# Mutating a minibinder against RNA polymerase subunit sigma-70

The target is bacterial RNA polymerase subunit sigma-70.

Target sequence: MLLLAISANSKGDNRSTDLGRVERIRKGDKKAFEALFFEYHEQLSRFSNSITKSREFARDAVQDVFLKFWRNRKEIDIQVSVKVYLYQAVRNQSLNLLDKQKNQQRLRENFLSEIKSIRVEGFEESNLNTEQIELIKKVWETVNKMPERRRLVFELHRKHGFSYKEIAKILEITVKTVENHMSQALQYLRENIEINKLK

Starting binder: MSAAERRQEYVEAFKIIIDVYIDLLEDAGGDDDREELEEFYRLAVRLAKNGLVDLVDPDDFPPDARPFAKAFLEALRRERDEDDD

The two are predicted to dock like this:
């Protein structure tokens, strides 16, 4: 996890390494395929989970994307970046699974139970004090209350490190729409993180 | 949630506070903005005290924001070190 976070942030451009892996994968190199999977599967699962709200569906979506990638490896034409391609594929598969879930679900009521899973009362193994824990809880409560598209744009930018152009490609929206979502997300955070009431 | 996942959630929350502060700097033009800016600065200082500031890389921010993020993180480290007496 720490290595993955560092890798996502350190260079900002793994395009040549990933493209080399894809060429080897086309030739049937299983080790190159495993390397691609291990580099991306956790972050793709977190992204899919933010869409499907289900760890099981997220796992299925990511596994299905990589299975299809291997099966079709000789025919894959990646024009942008491998990372953007994988996120697009996972988004599309996640939406397919969500559509199936929506057909089965009438209404869900367990939204608030996800907030409690952050475990504010669990003793923090780090040296954070109660004020810091309450602040962190408030930040995430505020992010989780954003409208879904705005939250996804914000998370793709902040947690996954994509540029506005890349987010626009992943979500199939305009760069201007991404800019608007980001501006509104930051404004929402300003207005809803109530600093003075944490005293 | 694992201890590693909780730590990452804390680091990401801290980065979000920094994002808001930088956004406020870009918008700052009046006295009301200065008061809000100072409040978010103090919020960031509170989060910096337990080593979270050392886990944030300025390269985590958009290129045009990186100089501001670097300067801000350096200021937060100074605040932490002055309080550790």
């Amino acid at each position: 996890m720490l290595l993955l976070a560092i890798s996502a942030n350190s260079k900002g451009d793994n395009r040549s390494t990933d493209l080399g892996r894809v060429e080897r994968i086309r030739k049937g190199d299983k080790k190159a395929f495993e390397a691609l999977f291990f580099e991306y599967h956790e972050q793709l699962s977190r992204f899919s989970n933010s869409i499907t709200k289900s760890r099981e569906f997220a796992r299925d979506a990511v596994q299905d994307v990589f299975l299809k990638f291997w099966r079709n490896r000789k025919e894959i034409d990646i024009q942008v970046s491998v990372k953007v391609y994988l996120y697009q594929a996972v988004r599309n598969q996640s939406l397919n699974l969500l559509d199936k879930q929506k057909n089965q679900q009438r209404l869900r009521e367990n939204f608030l139970s996800e907030i409690k899973s952050i475990r504010v009362e669990g003793f923090e193994e780090s040296n954070l004090n109660t004020e810091q824990i309450e602040l962190i809880k408030k930040v995430w409560e505020t992010v989780n209350k954003m409208p879904e598209r705005r939250r996804l744009v914000f998370e793709l930018h902040r947690k996954h490190g994509f540029s506005y152009k890349e987010i626009a490609k992943i979500l199939e929206i305009t760069v201007k729409t991404v800019e608007n979502h980001m501006s509104q997300a930051l404004q929402y955070l300003r207005e809803n993180i109530e600093i003075n009431k944490l005293k | 949630m694992s201890a590693a996942e909780r730590r990452q959630e804390y680091v990401e929350a801290f980065k979000i506070i920094i994002d808001v502060y930088i956004d406020l700097l870009e918008d700052a033009g009046g006295d009301d903005d200065r008061e809000e800016l100072e409040e978010f600065y103090r919020l960031a200082v509170r989060l910096a005290k337990n080593g979270l500031v050392d886990l944030v890389d300025p390269d985590d921010f958009p290129p045009d924001a990186r100089p501001f993020a670097k300067a801000f993180l350096e200021a937060l480290r100074r605040e932490r070190d002055e309080d550790d007496d």

Every structure and binding effect described here comes from computation, not experiment.

## Tyrosine 10 to arginine, asparagine 50 to glutamine, aspartate 59 to phenylalanine

In the starting binder, our first reference, Tyr10 on helix 1 rests against target Leu128 and Ile136. Asn50 on helix 2 hydrogen-bonds to target Asn127 and Gln132, and loop residue Asp59 grazes the target.

The modelled interaction gets weaker. No reliable pose emerges, though a charged arginine plausibly suits that greasy patch less than a ring does.

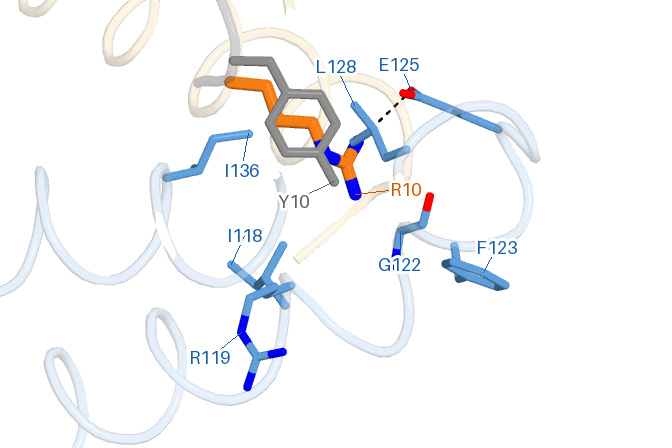
Tyrosine 10 to arginine near target Leu128 and Ile136, with the old side chain gray, the new one orange and target residues blue. Dashes in these pictures mark polar contacts in a single prediction; the description keeps to bonds found in a majority of the models.

## Arginine 46 to phenylalanine, leucine 47 to isoleucine, asparagine 50 to isoleucine

These helix 2 residues all meet target Gln132, and the binder's Leu47 also touches target Leu135 and Ile136.

The set is computed to be unfavorable. With the binder's placement uncertain, contacts cannot explain why.

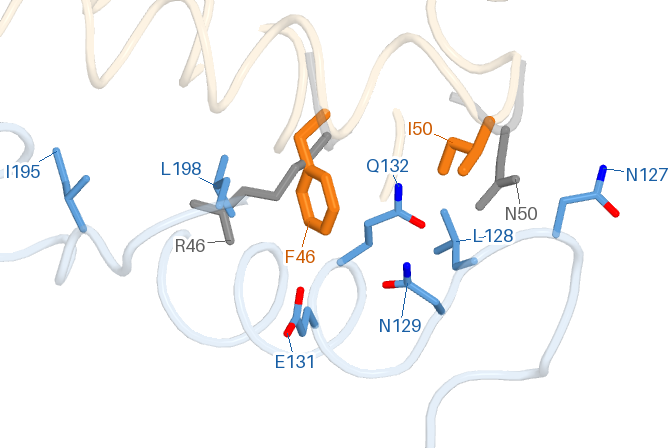
Arginine 46 to phenylalanine and asparagine 50 to isoleucine, near target Asn127 and Gln132.

## Glutamate 36 to alanine, leucine 43 to glutamine, arginine 46 to leucine

On helix 2, Glu36 forms a salt bridge with target Arg190, Leu43 touches target Leu135 and Ile195, and Arg46 makes a backbone hydrogen bond to target Gln132.

The modelled interaction gets stronger, and this mutant becomes the reference. The pose shifts and Ala36 loses the bridge. Gln43 bonds to the backbone of target Ile193, while Leu46 keeps its backbone bond and packs against target Glu131 and Gln132. Together these gains may outweigh the loss.

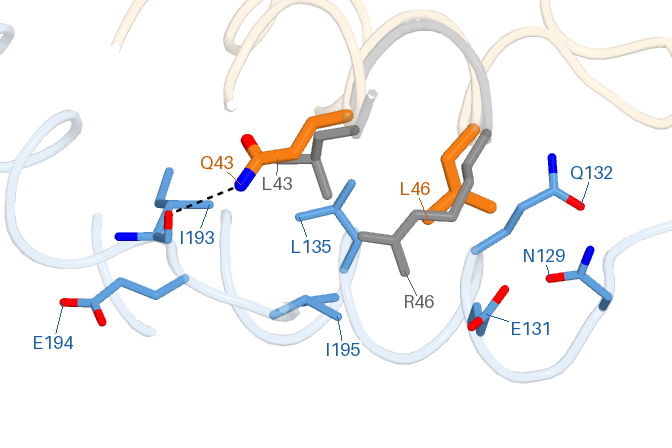
Arginine 46 to leucine and leucine 43 to glutamine, near target Gln132, Leu135 and Ile193.

## Alanine 13 to tryptophan, aspartate 19 to tyrosine, aspartate 23 to tyrosine

On helix 1, Ala13 nestles among target Ile136, Val139 and Trp140. The binder's Asp19 and Asp23 pair with target Arg158 and Arg190, respectively.

Here the modelled interaction gets much weaker, with no dependable pose. Tryptophan probably crowds a small space, and neither tyrosine can form a salt bridge.

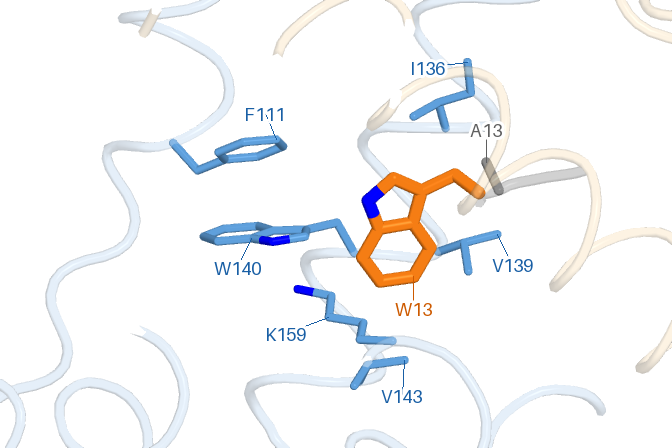
Alanine 13 to tryptophan, near target Ile136, Val139 and Trp140.

## Aspartate 19 to glutamate, valine 20 to glutamate, lysine 49 to methionine

The binder's Asp19 pairs with target Arg158, Val20 touches target Leu189, and Lys49 makes a backbone hydrogen bond to target Gln132.

These mutations are computed to be highly unfavorable. The pose is unresolved, but burying a charge beside target Leu189 could be costly.

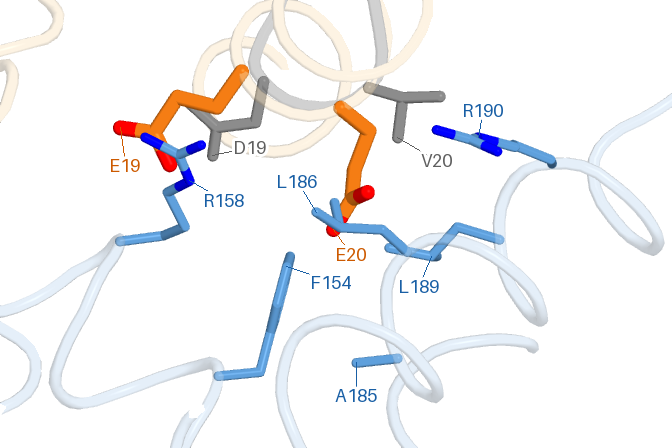
Aspartate 19 and valine 20 to glutamate, overlaid on the reference pose near target Arg158 and Leu189.

## Isoleucine 16 to methionine, aspartate 19 to tryptophan, arginine 42 to glutamate

The binder's Ile16 lies against target Val139, Trp140, Phe154 and Leu189. Asp19 bridges to target Arg158, and Arg42 has no lasting partner.

The result is a weaker modelled interaction. Met16 trades target Leu189 for Val143, Glu42 brushes target Ile195, and Trp19 spreads over target Phe154, Arg158, Met182 and Leu186. The extra packing apparently fails to repay the lost salt bridge.

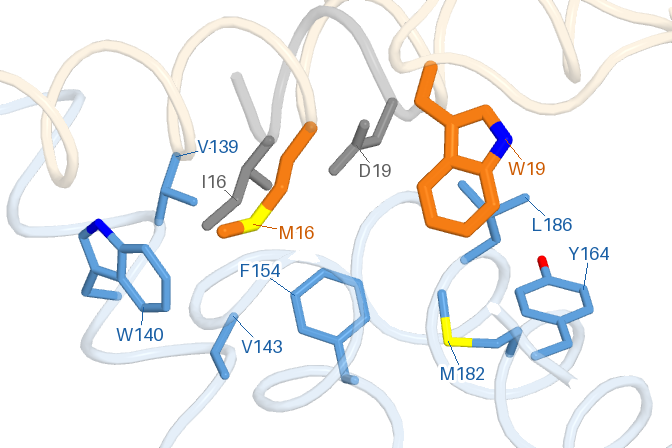
Isoleucine 16 to methionine and aspartate 19 to tryptophan, near target Val143, Phe154 and Met182.

## Glutamate 9 to alanine, glutamate 12 to proline, aspartate 19 to serine

On helix 1, Glu9 and Glu12 both touch target Trp140, with Glu9 also hydrogen-bonding to it. Asp19 pairs with target Arg158.

The modelled interaction weakens sharply. The pose moves, Ala9 keeps only a backbone bond, and salt bridges vanish at binder positions 5 and 19. Proline may also distort the helix.

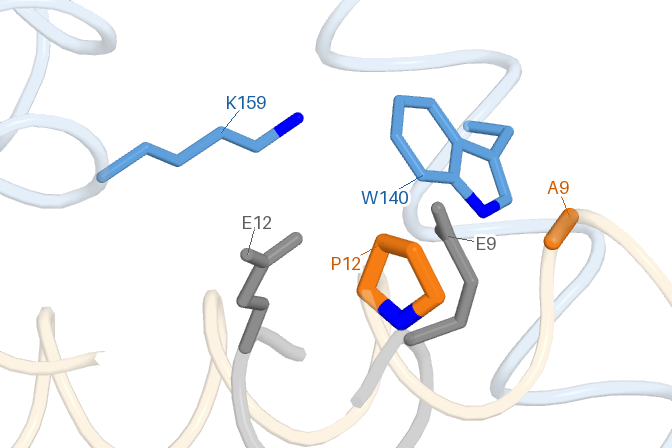
Glutamate 12 to proline and glutamate 9 to alanine, near target Trp140 and Lys159.

## Glutamate 5 to aspartate, tyrosine 10 to leucine, aspartate 23 to glycine

The binder's Glu5 and Asp23 bridge to target Arg55 and Arg190, respectively, while Tyr10 touches target Leu128 and Ile136.

This combination is computed to be unfavorable. Leu10 finds new neighbors, including target Phe123, but both bridges disappear. Aspartate is probably too short at position 5, and glycine has no side chain to offer.

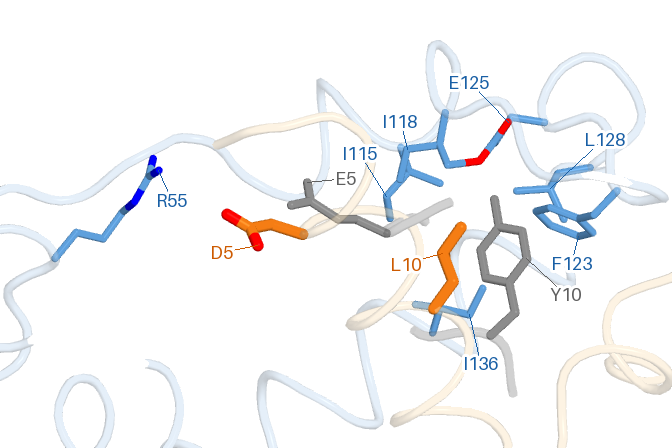
Tyrosine 10 to leucine and glutamate 5 to aspartate, near target Arg55, Phe123 and Ile136.

## Glutamate 12 to glutamine, valine 20 to isoleucine, asparagine 50 to phenylalanine

The binder's Glu12 touches target Trp140 and Lys159, Val20 meets target Leu189, and Asn50 bonds to target Asn127 and Gln132.

A much weaker modelled interaction follows, without a trustworthy pose. Added bulk at positions 20 and 50 is one possible cause.

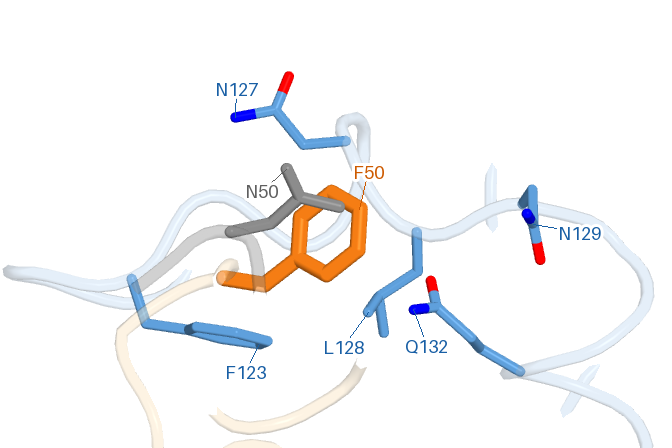
Asparagine 50 to phenylalanine, near target Asn127, Leu128 and Gln132.

## Arginine 6 to leucine, glutamine 8 to glutamate, glutamate 39 to arginine

On helix 1, Arg6 skims the target around Phe123. Neither Gln8 nor helix 2's Glu39 holds a steady contact in the reference.

The trio is computed to be favorable and is carried forward. Leu6 remains peripheral, Glu8 forms a salt bridge with target Arg46, and Arg39 hydrogen-bonds to the backbone of target Arg190 and Ile193 beside Glu194. Giving two idle positions polar partners likely explains the gain.

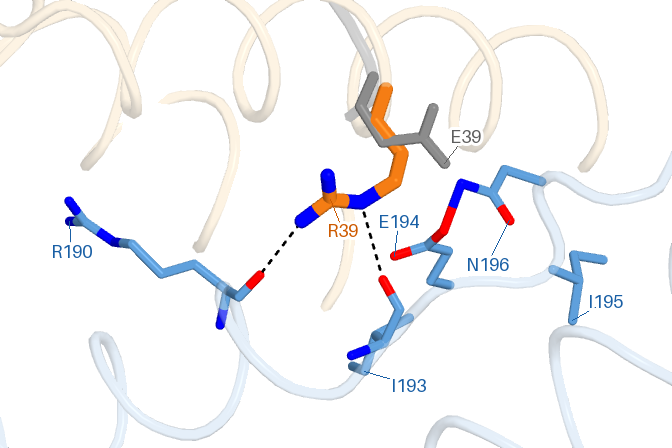
Glutamate 39 to arginine, near target Arg190, Ile193 and Glu194.

## Glutamate 9 to arginine, aspartate 33 to glutamate, leucine 47 to phenylalanine

The binder's Glu9 makes a backbone bond to target Trp140, Asp33 pairs with target Arg190, and Leu47 touches target Gln132, Leu135 and Ile136.

The modelled interaction gets weaker. Arg9 reaches target Phe111 but sits near target Arg55, which probably repels it. Glu33 loses the salt bridge, and Phe47 loses target Gln132.

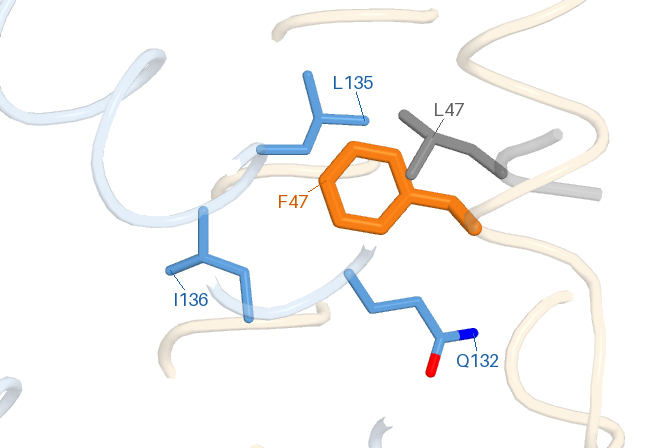
Leucine 47 to phenylalanine, near target Gln132, Leu135 and Ile136.

## Alanine 13 to valine, leucine 46 to histidine, lysine 49 to serine

The binder's Ala13 sits against target Ile136, Val139 and Trp140. Leu46 and Lys49 make backbone bonds to target Gln132, with Leu46 also packing there.

The change is computed to be strongly unfavorable. Val13 adds target Leu135, but the pose shifts, both bonds break, and binder residues 9 and 12 lose contacts with target Trp140. Even valine may be large enough to displace helix 1.

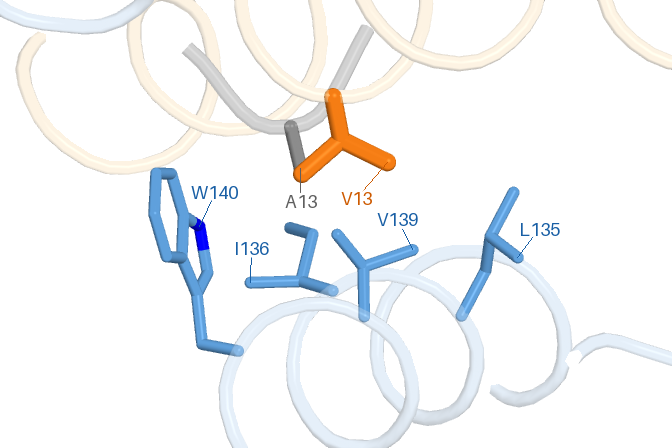
Alanine 13 to valine, near target Leu135, Ile136, Val139 and Trp140.

## Leucine 6 to tyrosine, phenylalanine 40 to lysine, glutamine 43 to phenylalanine

The binder's Leu6 grazes target Phe123, Phe40 lies against target Arg190 and Ile193, and Gln43 touches target Leu135.

The modelled interaction becomes far weaker, and no convincing pose is found. Lysine may both sacrifice the ring's packing and repel target Arg190.

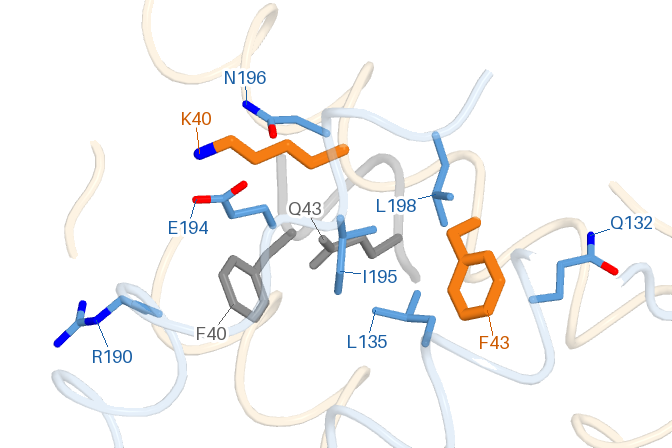
Glutamine 43 to phenylalanine and phenylalanine 40 to lysine, near target Leu135 and Arg190.

## Glutamate 12 to aspartate, isoleucine 17 to valine, leucine 24 to lysine

Along helix 1, Glu12 touches target Trp140 and Lys159, Ile17 meets target Val139 and Ile193, and Leu24 rests on target Arg190.

Together the mutations are computed to be very unfavorable. Asp12 gains a bridge to target Arg46, but the shorter Val17 hardly reaches target Val139. Lys24 puts positive charge beside target Arg190, perhaps explaining why the binder's Asp33 loses its bridge there.

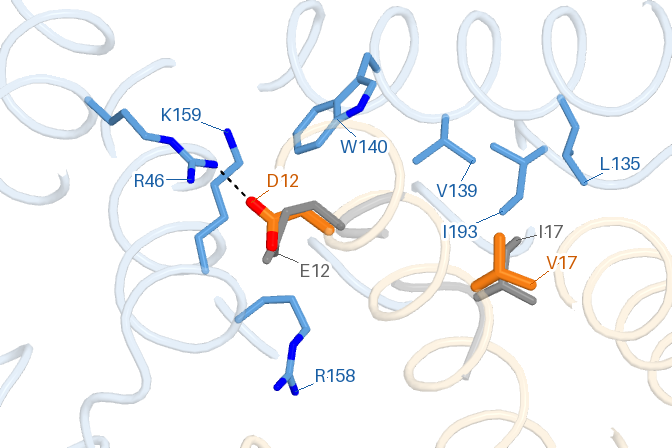
Glutamate 12 to aspartate and isoleucine 17 to valine, near target Arg46, Val139 and Trp140.

## Aspartate 27 to asparagine, leucine 47 to phenylalanine, phenylalanine 61 to aspartate

The binder's Asp27 pairs with target Arg190, Leu47 touches target Gln132, Leu135 and Ile136, and loop residue Phe61 skims target Arg158.

The modelled interaction gets much weaker, leaving the pose in doubt. Neutral asparagine cannot keep the salt bridge, and phenylalanine may again fit poorly at position 47.

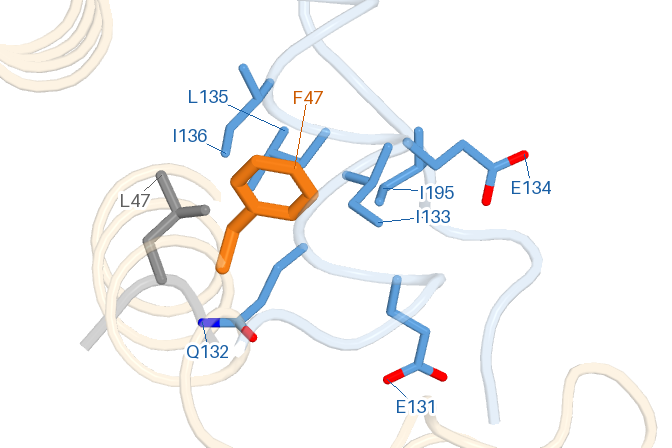
Leucine 47 to phenylalanine, overlaid on the reference pose near target Gln132, Leu135 and Ile136.

## Leucine 6 to arginine, glutamate 9 to leucine, asparagine 50 to alanine

The binder's Leu6 brushes target Phe123, Glu9 makes a backbone bond to target Trp140, and Asn50 bonds to target Asn127 and Gln132.

The modelled interaction strengthens, making this mutant the reference. The restored Arg6 touches target Ile118, and Ala50 gives up its hydrogen bonds to rest on target Gln132. Leu9 keeps the backbone bond and packs against target Phe111 and Trp140, rings that plausibly welcome an uncharged, greasy neighbor.

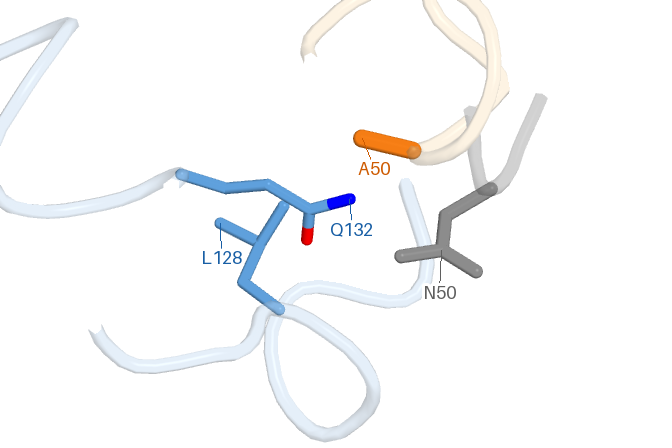
Asparagine 50 to alanine near target Leu128 and Gln132, with the old binder overlaid on the new pose.

## Leucine 24 to methionine, glutamine 43 to isoleucine, alanine 50 to arginine

The binder's Leu24 touches target Arg190, Gln43 meets target Leu135 and Leu198, and Ala50 lies against target Gln132.

The mutant is computed to be unfavorable. Met24 keeps its contact, Ile43 reaches target Ile195, and Arg50 bonds to the backbone of target Asn127. However, the pose shifts, costing the binder Asp27's salt bridge and Leu46's packing on target Gln132, losses that may outweigh the gains.

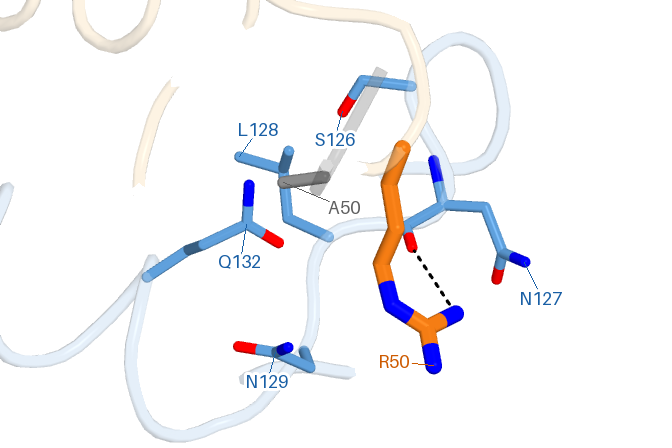
Alanine 50 to arginine, near target Asn127, Leu128 and Asn129.

## The resulting design and what the target prefers

The best design is the reference that introduces Leu9 and Ala50. It also carries Glu8, Ala36, Arg39, Gln43 and Leu46. Its modelled interaction is much stronger than the starting binder's, and its interface is predicted with confidence.

Final binder: MSAAERRELYVEAFKIIIDVYIDLLEDAGGDDDREALERFYRQAVLLAKAGLVDLVDPDDFPPDARPFAKAFLEALRRERDEDDD

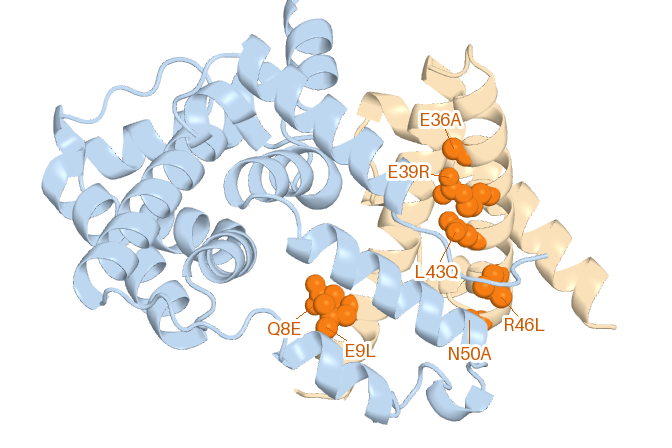
The final complex, with the target pale blue, the binder pale orange and side chains that differ from the start as orange spheres.

Because mutations come in groups, preferences at single positions are inferences. On helix 1, the predictions favor a nonpolar face: Leu9 against target Phe111 and Trp140, Tyr10 by target Leu128 and Ile136, a small Ala13, and Ile16, Ile17 and Val20 over target Val139 and Leu189. They also favor acids facing the target's arginines, with Glu5 at Arg55, Asp19 at Arg158, and Asp23 and Asp27 at Arg190.

On helix 2, they favor Arg39 for the target backbone near Ile193, Phe40 beside it, and Gln43, Leu46, Leu47 and a small Ala50 along target Gln132 to Ile136.

They disfavor extra bulk at binder positions 13, 47 and 50, replacing the acids that pair with arginines on helix 1, and positive charge close to target Arg55 or Arg190. New contacts often fail to help when established ones are lost along the way.